# Side-chain replacements in a minibinder for a bacterial restriction endonuclease domain

The target is a bacterial restriction endonuclease domain-containing protein.

Target sequence: MDVPTATQFAICIRSDDPDLLTPRKIYQILPDTSAARSSYLRVVDNEGEDYLYPSQCFIRVEFAPDIERVLLQVP

Starting minibinder sequence: PPFTVADRRRVVARHLPELRSLDEDSPGWLILESDDGRIRAVAQLEDDRLFIHVQRRDPGEPEPRSAVRKGRVKSDADADAVVRRVLALLQ

Predicted structure:
């Protein structure tokens, strides 16, 4: 199994609750192999809590390591 | 008695009896789905906060309809209210 363990990001393209996820905003994706098997992503939402959200609500994006570091430090 | 992870299935089944367990990562999350794959529910409980997401795929539609709610739950009645709210949003 070669699923990456590094921090991943995704852009929200659809939101069922704008208080939790904002369309066009970048979100951190946490590793969760069970979620990936079920077409879900573990996403740190606007409230700072991680939950399973449908993967089709997002487009995964990869950033260069220096960009990833900056994104993880933004408040 | 407090609402626990074991109670999630009972509450979802009361409102969506056609769903069957598809996957479970207790205490993390419970995923249920109808036999035809058109309706899926995800139930997550963190402390006393219940997260319910329901997705329904209508025939011929390119995208499913879905709704989500989080709510504080101390009883089955509180949990029923969260599920009812989600289902009302899917109308």
């Amino acid at each position: 199994m070669d699923v990456p363990t590094a921090t991943q990001f995704a852009i929200c393209i659809r939101s069922d609750d704008p208080d939790l996820l904002t369309p066009r905003k970048i979100y951190q994706i946490l590793p969760d192999t069970s979620a990936a098997r079920s077409s879900y992503l573990r996403v740190v939402d606007n409230e700072g809590e991680d939950y399973l959200y449908p993967s089709q609500c997002f487009i995964r994006v990869e950033f260069a390591p220096d960009i990833e570091r900056v994104l993880l430090q933004v408040p | 008695p407090p609402f626990t992870v074991a109670d999630r299935r009972r509450v979802v089944a009361r409102h969506l009896p056609e769903l069957r367990s598809l996957d479970e990562d207790s205490p993390g999350w419970l995923i249920l789905e109808s036999d035809d794959g058109r309706i899926r529910a995800v139930a997550q409980l963190e402390d006393d906060r219940l997260f319910i997401h329901v997705q329904r795929r209508d025939p011929g539609e390119p995208e499913p309809r879905s709704a989500v709610r989080k709510g504080r739950v101390k009883s089955d009645a509180d949990a029923d209210a969260v599920v009812r709210r989600v289902l009302a949003l899917l109308q």

All structures and binding changes described here are computational predictions, not laboratory measurements.

Round 1. The first replacement is W29M, on the binder's second strand. The starting design has no reliable pose on the target, so W29 has no assignable partners. For the W29M variant, the interface is predicted to bind about the same. Exchanging the large aromatic ring for a flexible chain leaves the placement just as uncertain. The starting design remains the parent sequence, meaning the best so far and the basis for each new edit.

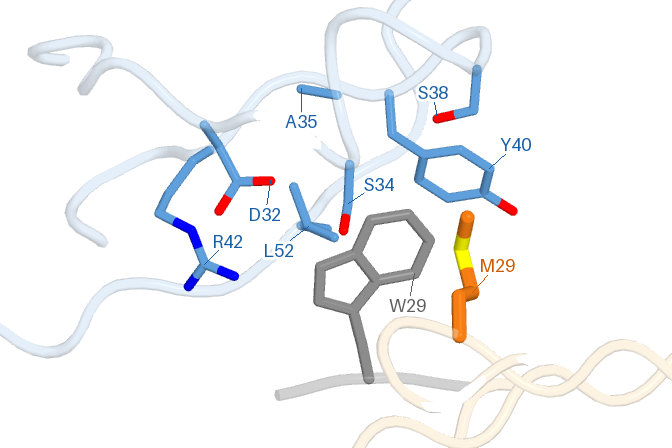
W29M with target residues including D32, A35 and L52; the old side chain is gray, the new one orange and the target's residues blue. Throughout, dashed lines are the polar contacts of just the one model drawn; the text goes by what most predictions agree on, which may be fewer bonds.

Round 2. Q55R puts a positive charge on the fourth strand, where the glutamine's contacts are likewise unknown. Against the target, the Q55R form is expected to perform on a par with the parent sequence. There is still no dependable pose, so this says little about what the position prefers. Q55 stays.

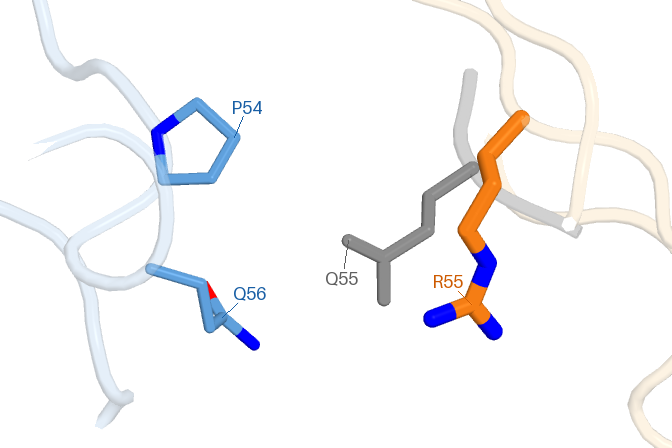
Q55R with target residues P54 and Q56.

Round 3. E46K reverses a charge on the third strand, again with no known partners for the old residue. Toward the target, this variant is predicted to be the stronger binder. A defined pose now appears, in which K46 forms a salt bridge with target D50, hydrogen bonds to its backbone and rests against target Y51. Glutamate would probably be repelled by D50, and pairing with that acid seems to outweigh the lysine's closeness to the positive target R42. E46K is carried forward.

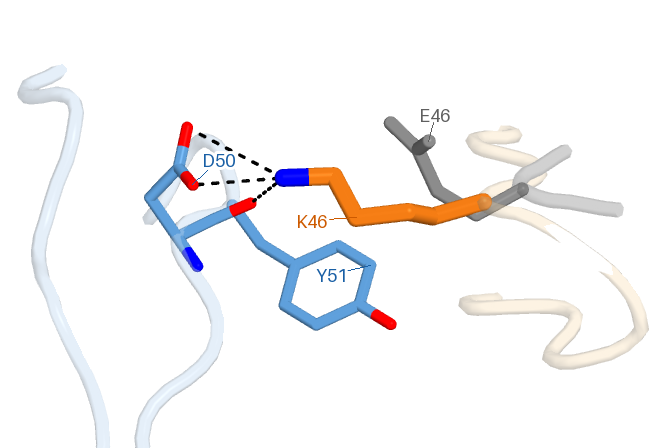
E46K with target residues D50 and Y51.

Round 4. V42Y enlarges a third-strand residue that lies against target Y40. Judged against the parent sequence, V42Y confers diminished predicted binding. The tyrosine still touches Y40 and also reaches target L52, so the contacts alone do not explain the loss. The ring may be awkward to accommodate where a compact, strand-favoring valine fits. V42 is retained.

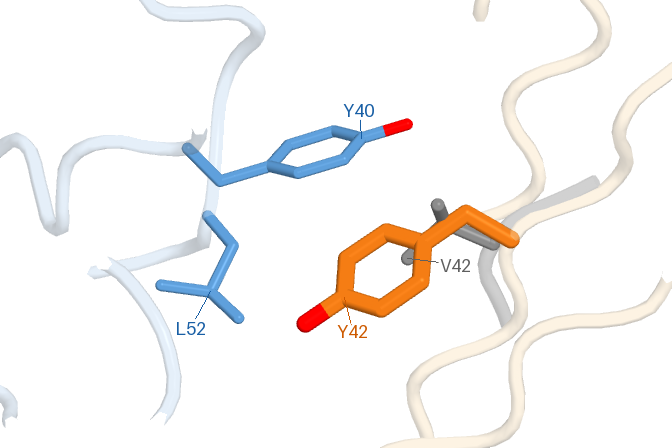
V42Y with target residues Y40 and L52.

Round 5. H53Y changes a fourth-strand histidine that leans on target P54. For the H53Y variant, the modelled interface binds far better. The tyrosine keeps the P54 contact, extends its packing to target D16 and target Y53, and hydrogen bonds to D16. Binder Q55 also settles against P54. The likely advantage is that the longer side chain offers both an aromatic face for the target's rings and a hydroxyl that can reach the acid. H53Y joins the parent sequence.

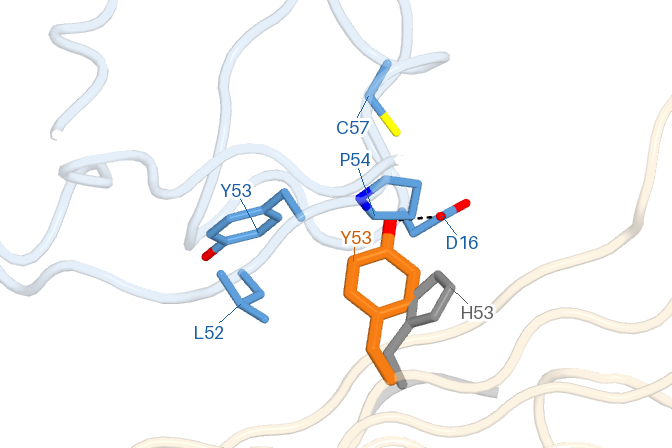
H53Y with target residues including D16, Y53 and P54.

Round 6. Q44E and Q55R are made together. On the third strand, Q44 contacts target Y51 and L52 and hydrogen bonds to the L52 backbone, while Q55 touches target P54. This form is predicted to perform far worse than the parent sequence. E44 keeps the backbone bond and gains a salt bridge with target R42, but no longer packs against L52. R55 finds no lasting partner, and binder Y53 loses its hold on target D16. Those losses may outweigh the new charge pair, though neither replacement can be blamed alone. Both are dropped.

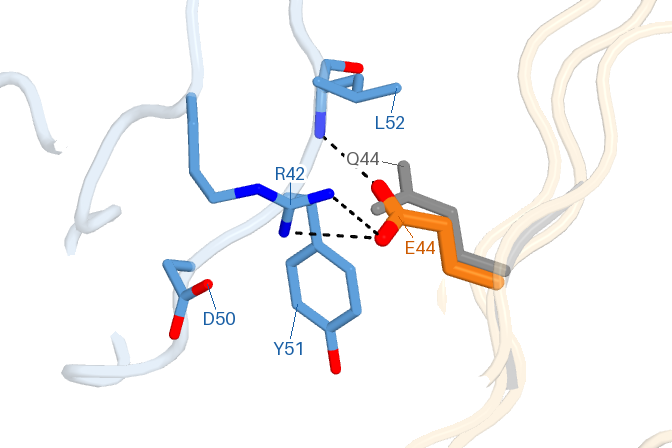
Q44E with target residues R42, D50, Y51 and L52.

Round 7. F51R is paired with E63R. F51, on the fourth strand, sits against target Y51, L52 and Y53, whereas the loop residue E63 makes no consistent contact. The double variant is computed to be a much weaker binder, and it can no longer be placed reliably on the target. Putting a charge against a largely nonpolar patch is a plausible cause, but the effect of E63R is not separated from it. The parent sequence stands.

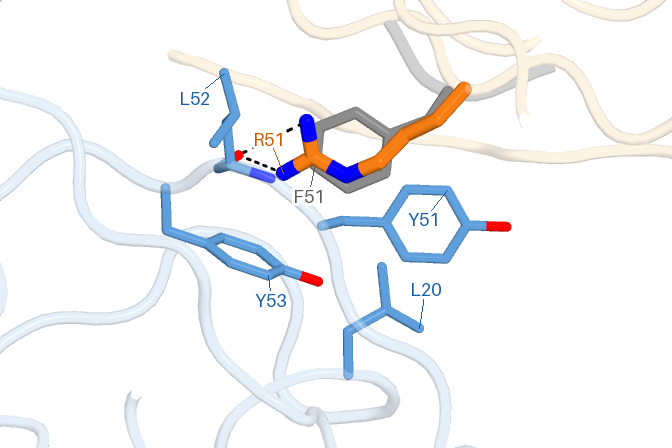
F51R with target residues L20, Y51, L52 and Y53.

Round 8. D23N removes the charge from a first-strand aspartate that forms a salt bridge with R37, in a target helix. Relative to the parent sequence, D23N lowers predicted binding. N23 has no steady partner, and binder I31 comes away from target Y40. Because asparagine is nearly the same shape as aspartate, the comparison suggests that the charge itself holds this part of the interface. D23 is kept.

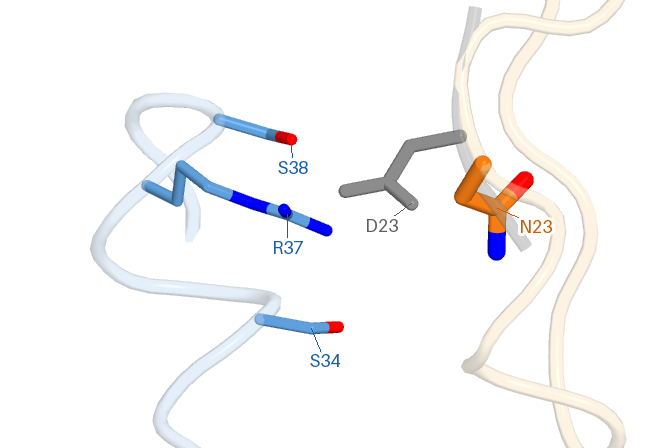
D23N with target residues S34, R37 and S38.

Round 9. V42K and F51L come together. In the current parent sequence, V42 touches target Y40 and L52, and F51 covers target Y51, L52 and Y53. For this variant, the interface is expected to bind far worse. No trustworthy pose remains. Lysine brings charge to a nonpolar contact and leucine lacks the broad face of a ring, so either or both could be responsible. Neither is adopted.

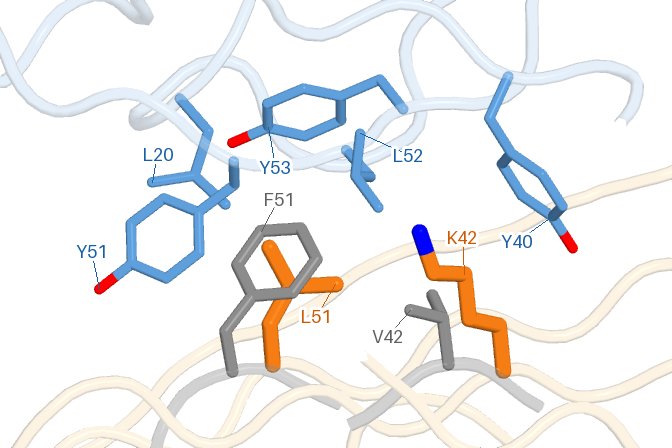
F51L and V42K with target residues including Y40, Y51, L52 and Y53.

Round 10. K70F replaces a fifth-strand lysine that forms salt bridges with target D45, E47 and E49 and lies along target Y51. Against the target, the K70F form is predicted to perform far worse than the parent sequence. The phenylalanine contacts target L20 instead. Binder R49 also loses its salt bridge with target E49, although binder K46 picks one up. A nonpolar contact is apparently poor compensation for leaving an acidic cluster without its lysine. K70 stays.

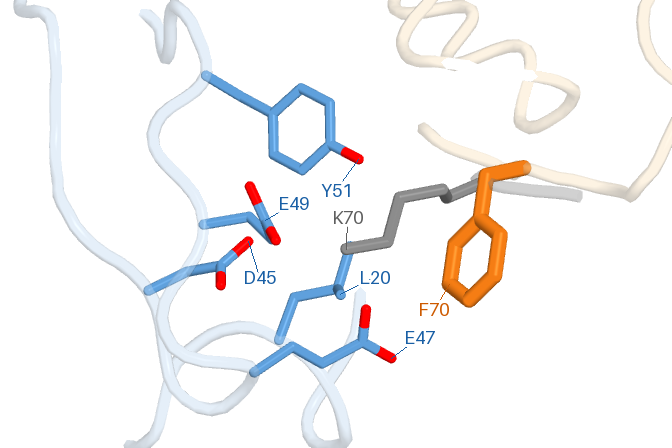
K70F with target residues L20, D45, E47, E49 and Y51.

Round 11. D25E is combined with I39T. D25, on the first strand, lies near the like-charged target D32, and I39, on the third, has no regular contact with the target. The resulting variant is predicted to be the stronger binder. E25 is still near D32 and T39 still has no partner, so their own contacts do not account for the gain. Elsewhere, binder W29 now packs against D32 and binder I31 against target L52, which hints at a small adjustment in fit. The credit cannot be divided, and both replacements are carried forward.

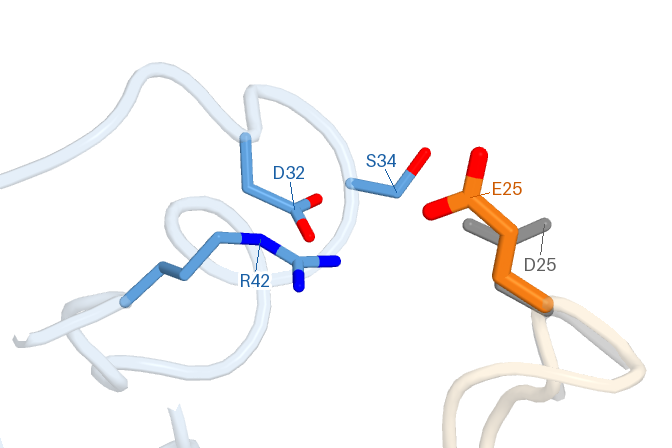
D25E with target residues D32, S34 and R42.

Round 12. F51A removes the ring that rests on target Y51, L52 and Y53. Judged against the parent sequence, F51A confers greatly diminished binding in the model. Alanine reaches only Y51, and the W29 and I31 contacts gained in round 11 disappear. This replacement tests position 51 alone, and it suggests that the ring's broad packing supports the surrounding interface. That fits rounds 7 and 9 without clearing the other edits made there. F51 is retained.

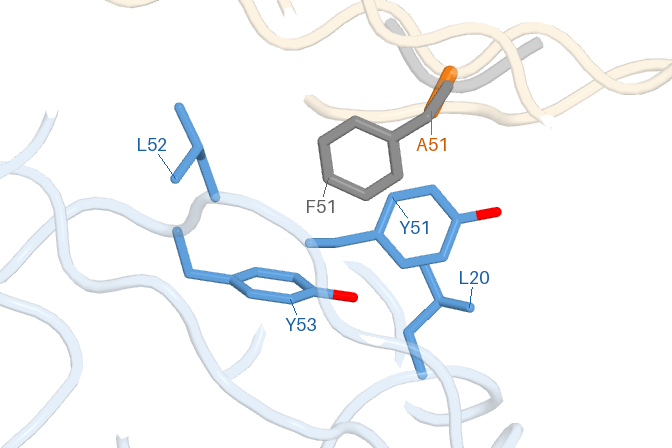
F51A with target residues L20, Y51, L52 and Y53.

Round 13. S66T adds a methyl group to a fifth-strand serine that hydrogen bonds to target R14 and D16. For the S66T variant, the predicted interface binds worse. Threonine keeps the bond to D16 but loses R14, and binder W29 and I31 give up some packing. The branch probably restricts how the hydroxyl can point, so that it cannot serve both partners. S66 stays.

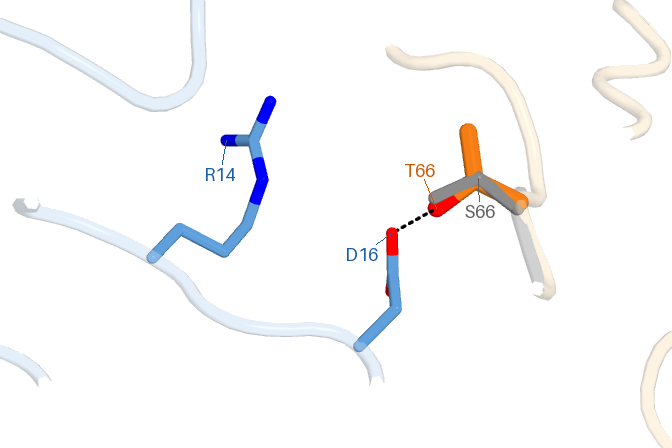
S66T with target residues R14 and D16.

Round 14. V68L lengthens a fifth-strand residue that sits against target D16 and L20. This form is expected to perform worse than the parent sequence. Leucine keeps L20 but touches target D17 in place of D16. Contacts also shift farther away: binder S26 gains a hydrogen bond to target S34, while binder W29 loses its bond to target D32 and its packing on A35. The longer chain may nudge the binder's sheet out of its preferred position. The replacement is dropped.

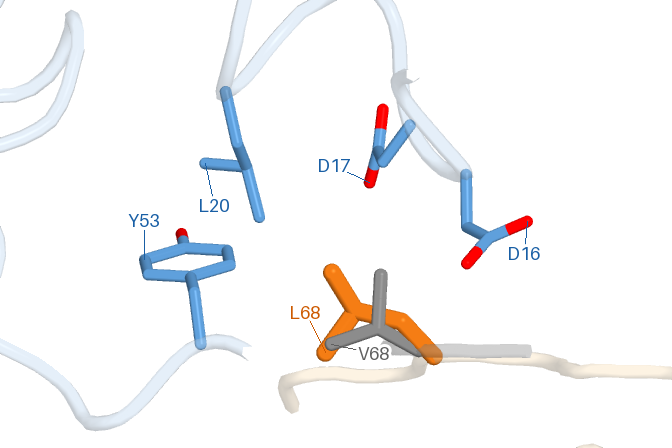
V68L with target residues D16, D17, L20 and Y53.

Round 15. L22P changes a first-strand leucine that only grazes target S38. Toward the target, the variant is predicted to be the weaker binder. P22 makes no stable contact, and binder W29 loses its hydrogen bond and packing with target D32. Since the leucine touches so little, the likelier cause is the backbone: proline lacks an amide hydrogen and tends to distort strands. L22 is kept.

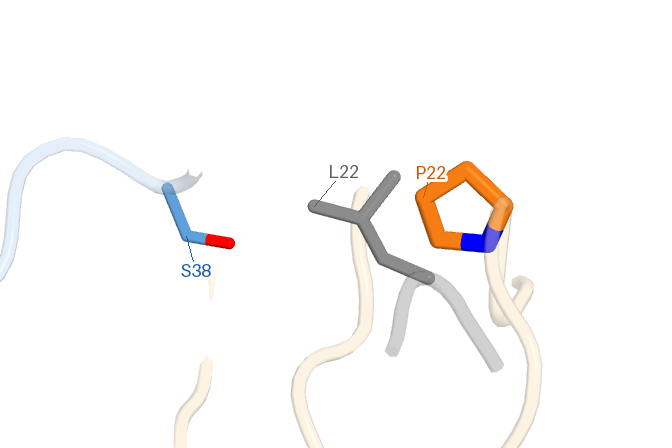
L22P with target residue S38.

Round 16. K46Y revisits the third-strand lysine, which lies along target E49, D50 and Y51, pairs with the charge and backbone of D50, and sits near target R42. Compared with the parent sequence, K46Y sharply reduces predicted binding. The tyrosine merely brushes R42, and binder W29 again loses target D32. Removing the like charge near R42 apparently cannot make up for losing D50. Together with round 3, this suggests that the position needs a positive side chain, beyond simply not being acidic. K46 stays.

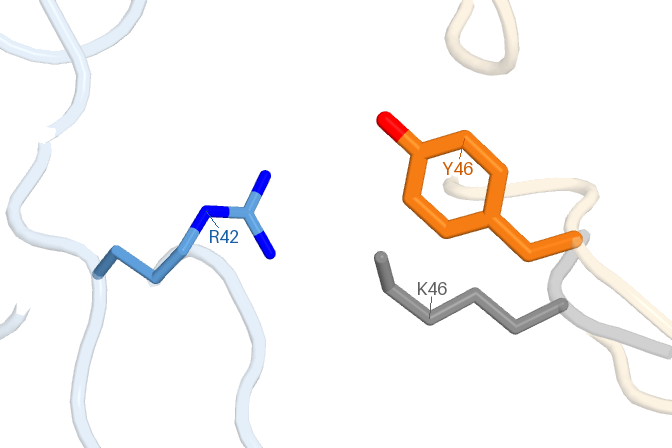
K46Y with target residue R42, the old binder laid onto the new pose.

Round 17. V68A shortens the valine that contacts target D16 and L20. For the V68A variant, the interface is computed to bind far worse. Alanine loses L20 and only skims target D16 and D17. New contacts appear, including binder F51 with L20, but binder W29 loses its bond to target D32 and its packing on A35. With leucine also unfavorable, the site appears to want valine's intermediate size, and too little bulk costs more than too much. V68 is retained.

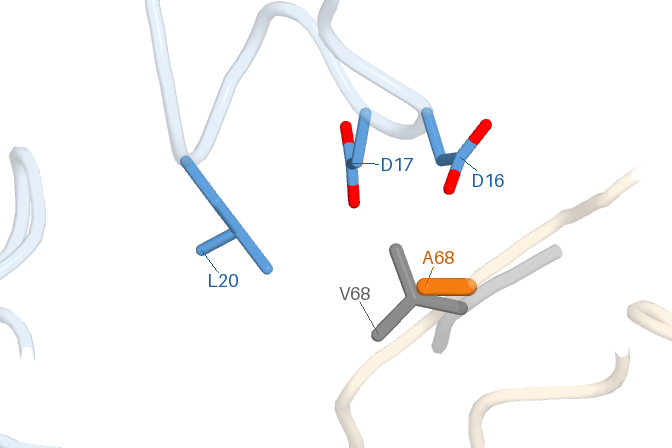
V68A with target residues D16, D17 and L20.

The best design overall is the parent sequence from round 11. It carries E46K, H53Y, D25E and I39T, has a confidently modelled interface, and is predicted to bind far better than the starting design.

Final sequence: PPFTVADRRRVVARHLPELRSLDEESPGWLILESDDGRTRAVAQLKDDRLFIYVQRRDPGEPEPRSAVRKGRVKSDADADAVVRRVLALLQ

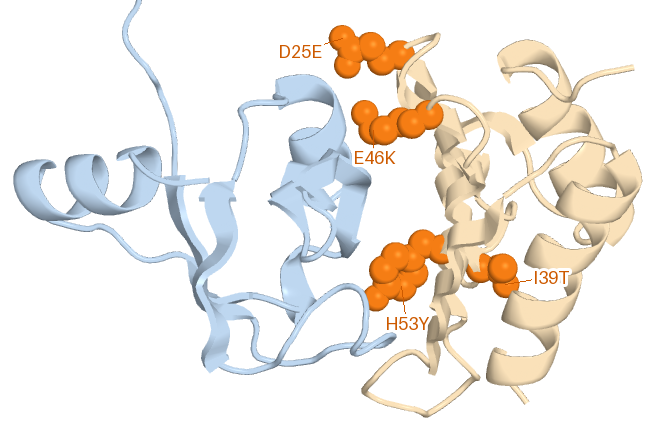
The final complex, with the target pale blue, the binder pale orange and the side chains that differ from the start as orange spheres.

The predictions favor a binder whose sheet covers the target's Y40 and Y51 to P54 surface with well-sized side chains. That means phenylalanine at binder position 51, tyrosine at 53 with its hydroxyl reaching target D16, and compact valines at 42 and 68. Binder W29, I31 and Q44 also pack here or on the nearby helix, though their individual contributions are not established.

Around this packing, the predictions favor matched charges and precise hydrogen bonds: lysine at binder 46 for target D50, lysine at 70 for target D45, E47 and E49, aspartate at 23 for target R37, and serine at 66 for target R14 and D16. E25 and T39 are supported only as a pair. The changes to avoid are neutralizing those charged binder residues, stripping the ring from 51, enlarging 42, resizing 68, branching 66 and putting proline at 22. A new contact is not in itself a predicted gain, especially when established contacts are lost with it.